Reading a binder for the SPK domain-containing protein, one mutant at a time

The target is the SPK domain-containing protein from the fungus Serpula lacrymans var. lacrymans, and the binder is a 94-residue minibinder.
Target sequence: MASQAPLDIFFAAYVAFEYDASSPAIYEFNRMCQFFKWQKKGDDRNLAYMRFKDALTGQFNSTYGTDVHDYNSWKRLAEVLRISPVPDTISGCRKEIKKVFVNITDLVDTARTDKDVVLFSSEHELSRYTKKSKKFFPRNEAKAGGF
Starting binder: NEEDEEEEFAYELWLRLNNLFADEDEYEEFLEFAAKEYGAENIEEIEEYLDEPENDKEFYTGLIKFYKEKLKSGEMSKAEALFNISYAKSLLNQ

The two are predicted to dock like this:
């Protein structure tokens, strides 16, 4: 049996809820909260939300990698962001990726559906989209990938 | 070396800072703070005001104050608070 994706493992723990992997993850999480009738900021919701955020982070790392010295990880991210031509160095990829405004949660969701990720023209538009869609991505104080 | 750390940090910065808030709970806390700071009747009023591009300076100024309060209270670690304050200042000064 192949390893399950972190988001699939997270939702599988809630056996009564029928998870749709083709839908945005946060949309399914919120639908699950409504299904179980969890109180906003209640203990059940807070525990599930913590685990959801961990699964979201794990899903990103599984999809894009965590090794900043791996050119293929940078190339994959550049390709998803539709940077063309894709630079042939890590430094080149970093330079082009820095110019892009993208929702990190969308990078997770679109990898599962083969849809193109939406790119924004500014930090303001990205921020507004993130707030309205509630597609927040957890901060990470420590570097991922075992540095 | 410090230059390698800065490039890795810049990548993590890009990933983290394309999402100004760590989660919905932090965003709601910010809206509650901003409503008090700017004298709005409720969070819906302040949210609508701060969503307008013309009010971006108030948004980033409020965000800086919000993280400064979390630093002062100890609610947020010193490293995280200083990072968030620094980023919000960079956006304010764009």
């Amino acid at each position: 049996m192949a390893s399950q994706a972190p988001l699939d493992i997270f939702f599988a723990a809630y056996v009564a809820f029928e998870y749709d992997a083709s839908s945005p993850a946060i949309y399914e999480f919120n639908r699950m909260c409504q299904f179980f009738k969890w109180q906003k900021k209640g203990d059940d919701r807070n525990l599930a939300y913590m685990r959801f955020k961990d699964a979201l982070t794990g899903q990103f790392n599984s999809t894009y990698g965590t090794d900043v010295h791996d050119y293929n990880s940078w190339k994959r991210l550049a390709e998803v962001l539709r940077i063309s031509p894709v630079p042939d160095t890590i430094s080149g990829c970093r330079k082009e990726i820095k110019k892009v405004f993208v929702n990190i949660t969308d990078l997770v969701d679109t990898a599962r559906t083969d849809k193109d990720v939406v790119l924004f023209s500014s930090e303001h538009e990205l921020s507004r989209y993130t707030k309205k869609s509630k597609k927040f991505f957890p901060r990470n104080e420590a570097k991922a990938g075992g540095f | 070396n410090e230059e390698d750390e800065e490039e890795e940090f810049a990548y993590e910065l890009w990933l983290r800072l394309n999402n100004l808030f760590a989660d919905e709970d932090e965003y709601e806390e910010f809206l509650e703070f901003a409503a008090k700071e700017y004298g709005a009747e409720n969070i819906e009023e302040i949210e609508e005001y701060l969503d307008e591009p013309e009010n971006d300076k108030e948004f980033y100024t409020g965000l800086i104050k919000f993280y400064k309060e979390k630093l002062k209270s100890g609610e947020m670690s010193k490293a995280e608070a200083l990072f968030n304050i620094s980023y919000a200042k960079s956006l304010l000064n764009q």
Structures and outcomes alike are computed, not measured: each effect on binding is a call drawn from how a structure prediction model rates the interface.

1. Problem: Three substitutions fall in the binder's helix 1: E5->D, E8->N and A10->L. In the starting design, E5 and A10 have no steady contact with the target, and E8 only grazes the target's F147. Is complex formation favoured or disfavoured?
Solution: Neither; predicted formation is about unchanged, and the starting design remains the best design so far. The pose shifts. L10 now packs against the target's F60, N8 grazes V68, and D5 still touches nothing steadily. Leucine plausibly suits an aromatic neighbour, but the new contact brings no overall gain.

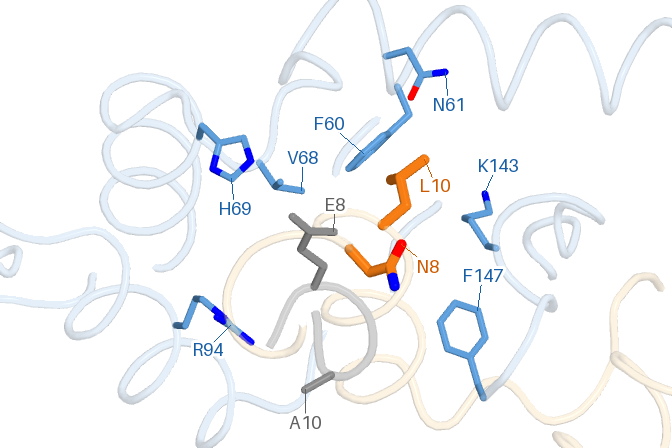
Close-up of E8->N and A10->L, with the old side chains gray, the new ones orange and target residues, including F60, V68 and F147, blue. These views use one predicted model apiece and draw its polar contacts as dashes; the discussion ignores those that don't recur across predictions.

2. Problem: L20->D sits in the loop after helix 1, and Y60->K in helix 4. L20 offers a backbone H-bond to the target's R139; Y60 H-bonds to the target's E123. Relative to the best design so far, is this mutant a tighter or a looser binder?
Solution: Tighter, by prediction, so both substitutions are carried forward. K60 forms a salt bridge with E123, and D20 H-bonds to the target's S127, though it also lies near the like charge of E123. Elsewhere, N84 now packs on R139. A positive charge facing E123 is a likely help, but the two changes arrive together and can't be credited separately.

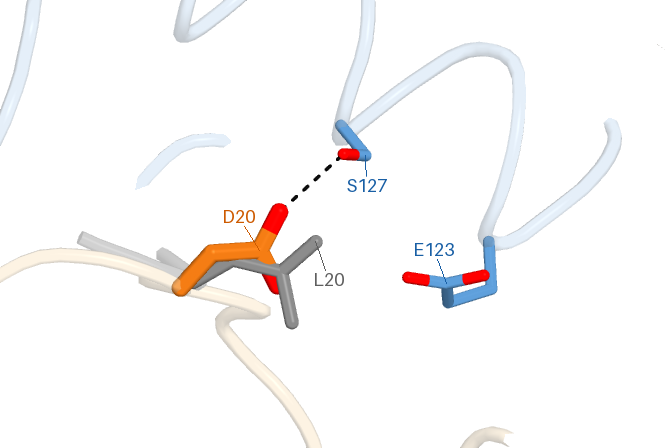
Close-up of L20->D, with target residues E123 and S127.

3. Problem: The next mutant combines L13->Y in helix 1, D23->Q in the loop before helix 2, and Q94->E at the C-terminal end. L13 grazes the target's L77 and Q94 grazes E123, while D23 packs on Y49 and K53 and forms a salt bridge with K53. Would you expect these changes to loosen the binder's hold?
Solution: Yes, the predicted hold loosens, and the best design so far stays as it was. Q23 keeps Y49 but has only an H-bond to K53; Y13 and E94 have no steady contact. The pose also shifts, costing E24 its backbone H-bond to Y49. Losing the charge opposite K53 is a plausible part of the reason.

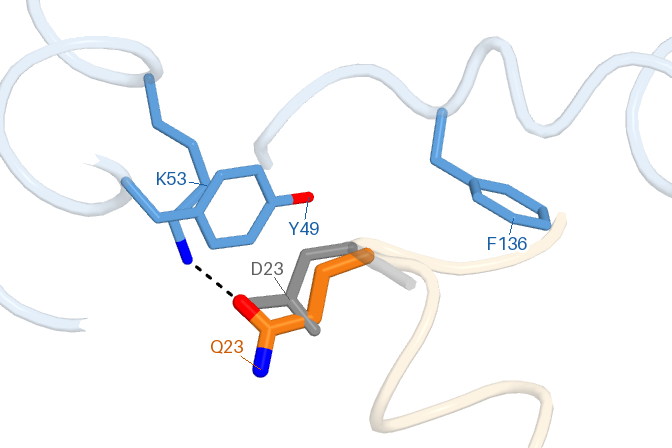
Close-up of D23->Q, with target residues Y49, K53 and F136.

4. Problem: Three helix 1 substitutions come together: E8->N, F9->L and W14->Y. E8 has no steady contact, F9 packs on the target's V68 and W74, and W14 packs on R139. For a short report, what is the expected effect on binding?
Solution: No effect to speak of is expected, so the best design so far is kept. L9 packs on F60, Y64 and W74, Y14 both packs on and H-bonds to R139, and N8 grazes N61, T66 and V68. Leucine and tyrosine seem able to serve here because each still finds suitable partners.

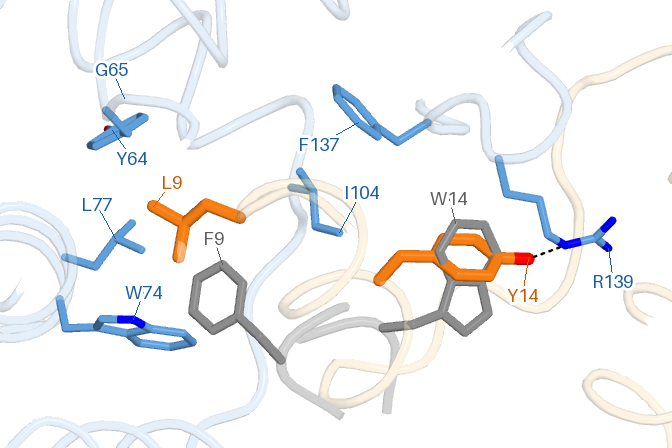
Close-up of F9->L and W14->Y, the old binder laid onto the new pose, with target residues including Y64, W74 and R139.

5. Problem: F21->Y changes the loop leading into helix 2, and E52->S the loop before helix 4. F21 packs on the target's F136, and E52 grazes H124. Is complex formation favoured or disfavoured?
Solution: Strongly disfavoured, by prediction; neither change is kept. Y21 still packs on F136 and adds K131, and S52 still grazes H124, while N84 loses R139. The added hydroxyl may sit poorly beside F136, but these contacts don't explain so large a drop.

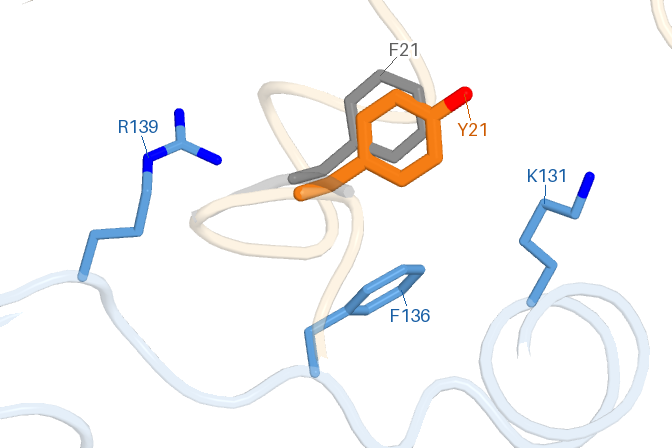
Close-up of F21->Y, with target residues K131, F136 and R139.

6. Problem: This mutant carries F9->L and E12->V in helix 1, plus A22->S in the loop before helix 2. F9 packs on the target's V68 and W74, E12 forms a salt bridge with R94, and A22 packs on R139. Is it a tighter or a looser binder than the best design so far?
Solution: Neither; predicted affinity is about the same, and the reference stands. L9 packs on Y64, S73, W74 and L77. V12 gives up the salt bridge but packs on W74, and S22 H-bonds to the backbone of R139. New nonpolar contact may offset the lost charge pair.

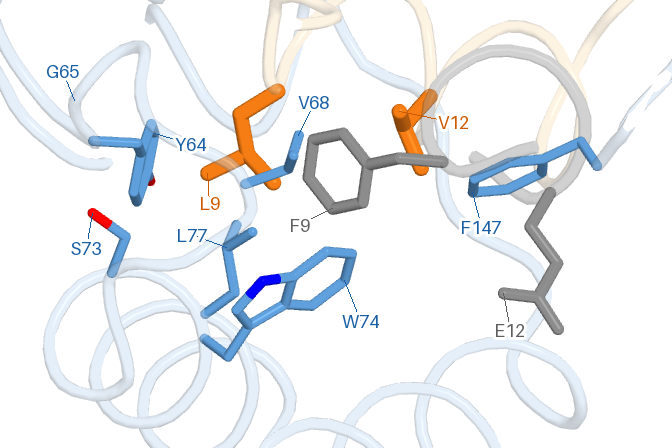
Close-up of F9->L and E12->V, the old binder laid onto the new pose, with target residues including S73, W74 and L77.

7. Problem: E8->K and R16->L lie in helix 1, and Y67->F in helix 4. E8 has no steady contact, R16 packs on the target's I97 and K98, and Y67 grazes R139. Would you expect this mutant to loosen its hold on the target?
Solution: No, the predicted hold tightens, and all three substitutions are carried forward. L16 packs on W74 as well as I97 and K98, K8 grazes T66, V68 and A144, and F67 still grazes R139. The pose shifts: F9 gains F60, G65 and a backbone H-bond with T66, while N18 and N19 lose contacts. A nonpolar side chain plausibly suits W74 and I97, though no one change can claim the gain.

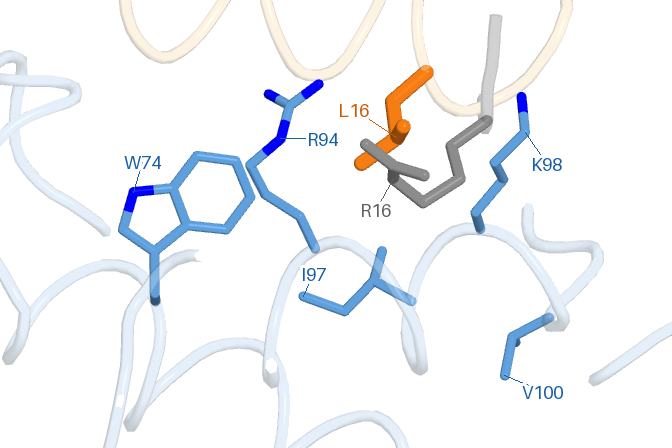
Close-up of R16->L, with target residues W74, R94, I97, K98 and V100.

8. Problem: The substitutions are F21->I in the loop before helix 2, E26->F in helix 2, and S77->L in the loop before helix 5. F21 packs on the target's F136, E26 forms a salt bridge with R139, and S77 touches nothing steadily. In brief, what is the expected effect on binding?
Solution: Expected to diminish it; the best design so far is unchanged. I21 keeps F136, but F26 has no steady contact, and L77 gains none. A new salt bridge from E24 to R45 doesn't make up the difference. Losing the charge opposite R139 is a likely cost, with the F21 change a possible second one.

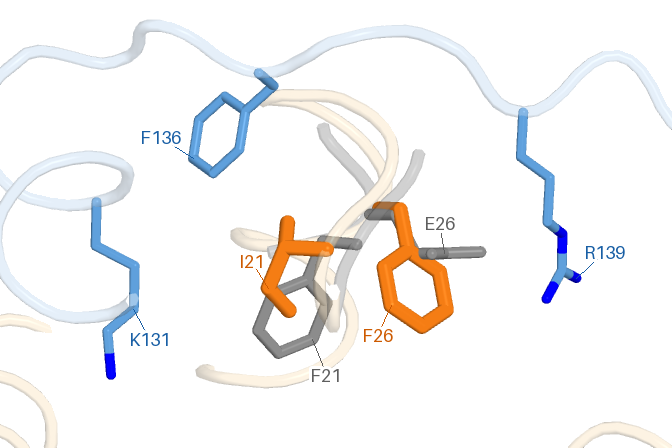
Close-up of F21->I and E26->F, with target residues K131, F136 and R139.

9. Problem: F9->L in helix 1, F21->Y in the loop before helix 2 and F59->E in helix 4 are made together. F9 now packs widely, on target residues including F60, Y64, V68 and W74; F21 packs on F136, and F59 on K131. Does this favour or disfavour complex formation?
Solution: It is strongly disfavoured in the prediction, and nothing is kept. The pose shifts, L9 and E59 have no steady contact, and Y21 packs on K131 and F136. A10 also loses F60 and F137. The loss of nonpolar contact around position 9 probably weighs heavily, but the three changes can't be separated.

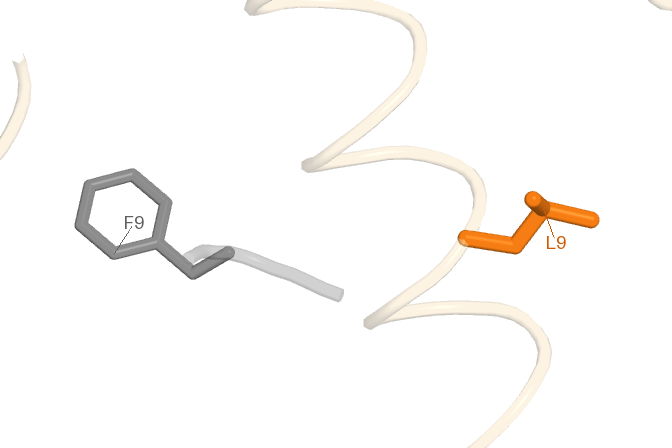
Close-up of F9->L, the old binder laid onto the new pose, with no target residue close enough to be drawn.

10. Problem: D23->I lies in the loop before helix 2, and E80->M in helix 5. D23 packs on the target's Y49 and K53 and forms a salt bridge with K53. E80 packs on E141 and F147, with its charge close to that of E141. Tighter or looser than the best design so far?
Solution: Looser, by prediction, so the reference stays. I23 still packs on Y49 and K53 but can't form the salt bridge; M80 packs on R139 and E141. Isoleucine leaves K53 without its opposite charge, a plausible cost that easing the clash of like charges at E141 doesn't repay.

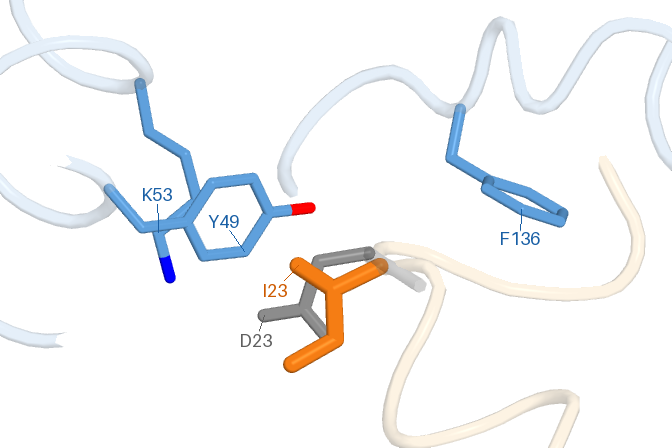
Close-up of D23->I, with target residues Y49, K53 and F136.

11. Problem: F21->Y, in the loop before helix 2, joins L71->A in helix 4 and N84->L in helix 5. F21 packs on the target's F136, L71 has no steady contact, and N84 packs on and H-bonds to R139. Would you expect the hold to loosen?
Solution: Yes, it is predicted to loosen, and the best design so far remains. Y21 packs on K131 and F136, L84 packs on R139 without the H-bond, and A71 touches nothing steadily. Leucine can't replace asparagine's polar link to R139, which may account for part of the loss.

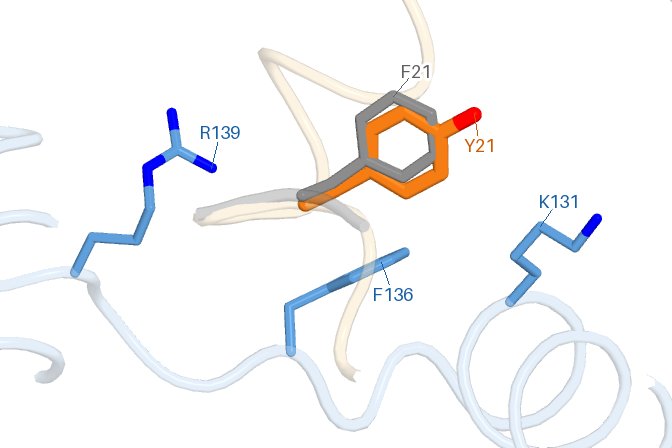
Close-up of F21->Y, with target residues K131, F136 and R139.

12. Problem: E6->Y and K8->I lie in helix 1, and N19->A in the loop after it. All three old residues make only glancing contact: E6 with the target's T66, K8 with T66, V68 and A144, and N19 with I104. What short answer would you give on the expected effect?
Solution: Binding is expected to diminish, and the best design so far is retained. Y6 grazes T66, K143 and G146, I8 loses steady contact, and A19 still grazes I104. A10 also loses F137. These small changes don't clearly explain the result.

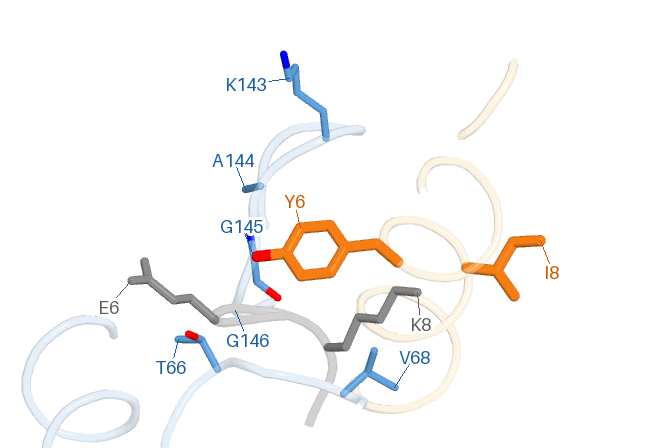
Close-up of E6->Y and K8->I, the old binder laid onto the new pose, with target residues including T66, V68 and K143.

13. Problem: E7->D is in helix 1, while E52->D and P53->K are in the loop before helix 4. E7 packs on the target's K143, E52 grazes H124, and P53 packs on H124. Is complex formation favoured or disfavoured?
Solution: Neither; it is predicted to be about unaffected, and the reference stays. D7 keeps K143 and adds N140 and an H-bond to N61. D52 and K53 hold the old contacts with H124. Both acidic swaps preserve charge, which may be why they are tolerated.

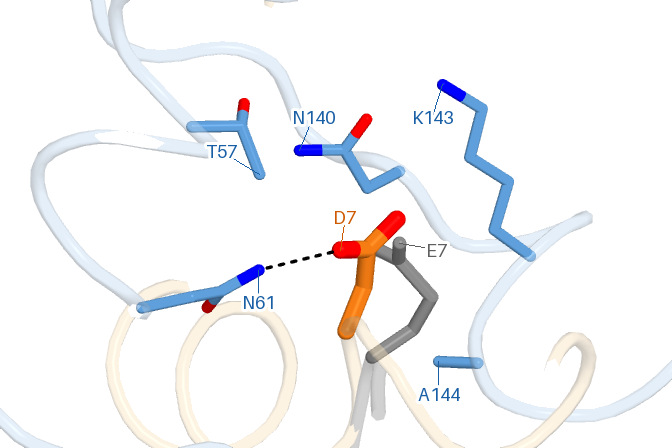
Close-up of E7->D, with target residues T57, N61, N140, K143 and A144.

14. Problem: E7->D in helix 1 returns, now with P53->A in the loop before helix 4 and D56->A in helix 4. E7 packs on the target's K143, P53 packs on H124, and D56 lies close to the like charge of E123. Is this mutant a tighter or a looser binder?
Solution: Much looser, by prediction, and the best design so far stands. D7 and A56 have no steady contact, and A53 only grazes H124. F9 loses G65 and V68, and N18 loses E123. Removing D56 should ease repulsion from E123, so the contacts at that position don't explain the fall.

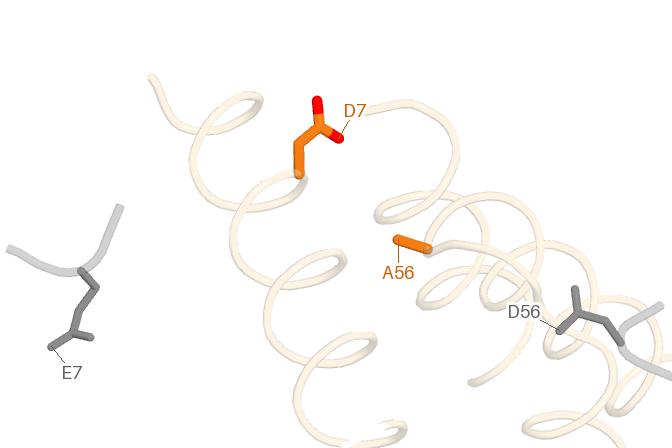
Close-up of E7->D and D56->A, the old binder laid onto the new pose, with no target residue close enough to be drawn.

15. Problem: E5->N in helix 1, F21->S in the loop before helix 2 and E24->W in helix 2 are combined. E5 grazes the target's T66 and F21 packs on F136. E24 packs on K134 and F136, forms a salt bridge with K134, and offers a backbone H-bond to Y49. Would you expect a looser hold?
Solution: Yes, the predicted hold loosens, and the substitutions are dropped. N5 still grazes T66 and S21 still packs on F136. W24 keeps the packing and the backbone H-bond but not the salt bridge. The missing charge opposite K134 is a likely cost, alongside the smaller, polar side chain at 21.

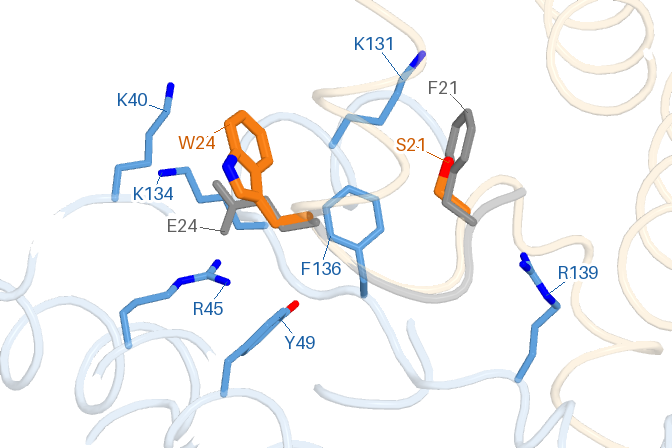
Close-up of F21->S and E24->W, with target residues including Y49, K134, F136 and R139.

The overall best is therefore the mutant from problem 7, which carries L20->D, Y60->K, E8->K, R16->L and Y67->F. It is predicted to bind better than the starting design.
Final binder: NEEDEEEKFAYELWLLLNNDFADEDEYEEFLEFAAKEYGAENIEEIEEYLDEPENDKEFKTGLIKFFKEKLKSGEMSKAEALFNISYAKSLLNQ

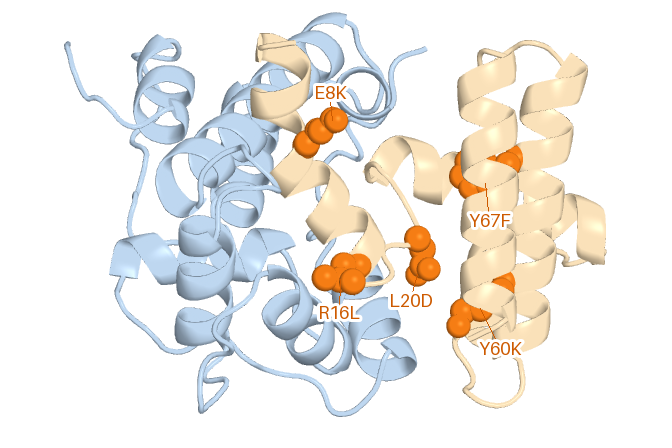
The whole final complex, target pale blue and binder pale orange, with the side chains that differ from the start as orange spheres.

What this target wants from a binder

The predictions favor a nonpolar face on helix 1, with F9 against the target's F60, Y64, V68 and W74, and L16 against W74 and I97. Leucine at 9 is tolerated in two mutants, but it appears in a sharply weaker one once F9 has settled deeper, so phenylalanine is the safer choice there.

They also favor acids on the loop before helix 2 and on helix 2 itself, facing a basic patch: D23 to K53, E24 to K134, E26 to R139. Every replacement tried at these positions comes with a loss, though always in company. On the other side, K60 answers the acidic E123, and N84 gives R139 a polar partner.

Position 21 seems to call for phenylalanine against F136. Tyrosine, isoleucine and serine all appear only in weaker mutants, though never alone. Avoid, then, trading away the charges that face K53, K134 and R139, or altering F21. Treat D56 with caution, since its role is unresolved. The edge of helix 1 looks more forgiving of small changes, such as E8->N. Whether any of these designs really binds remains unknown.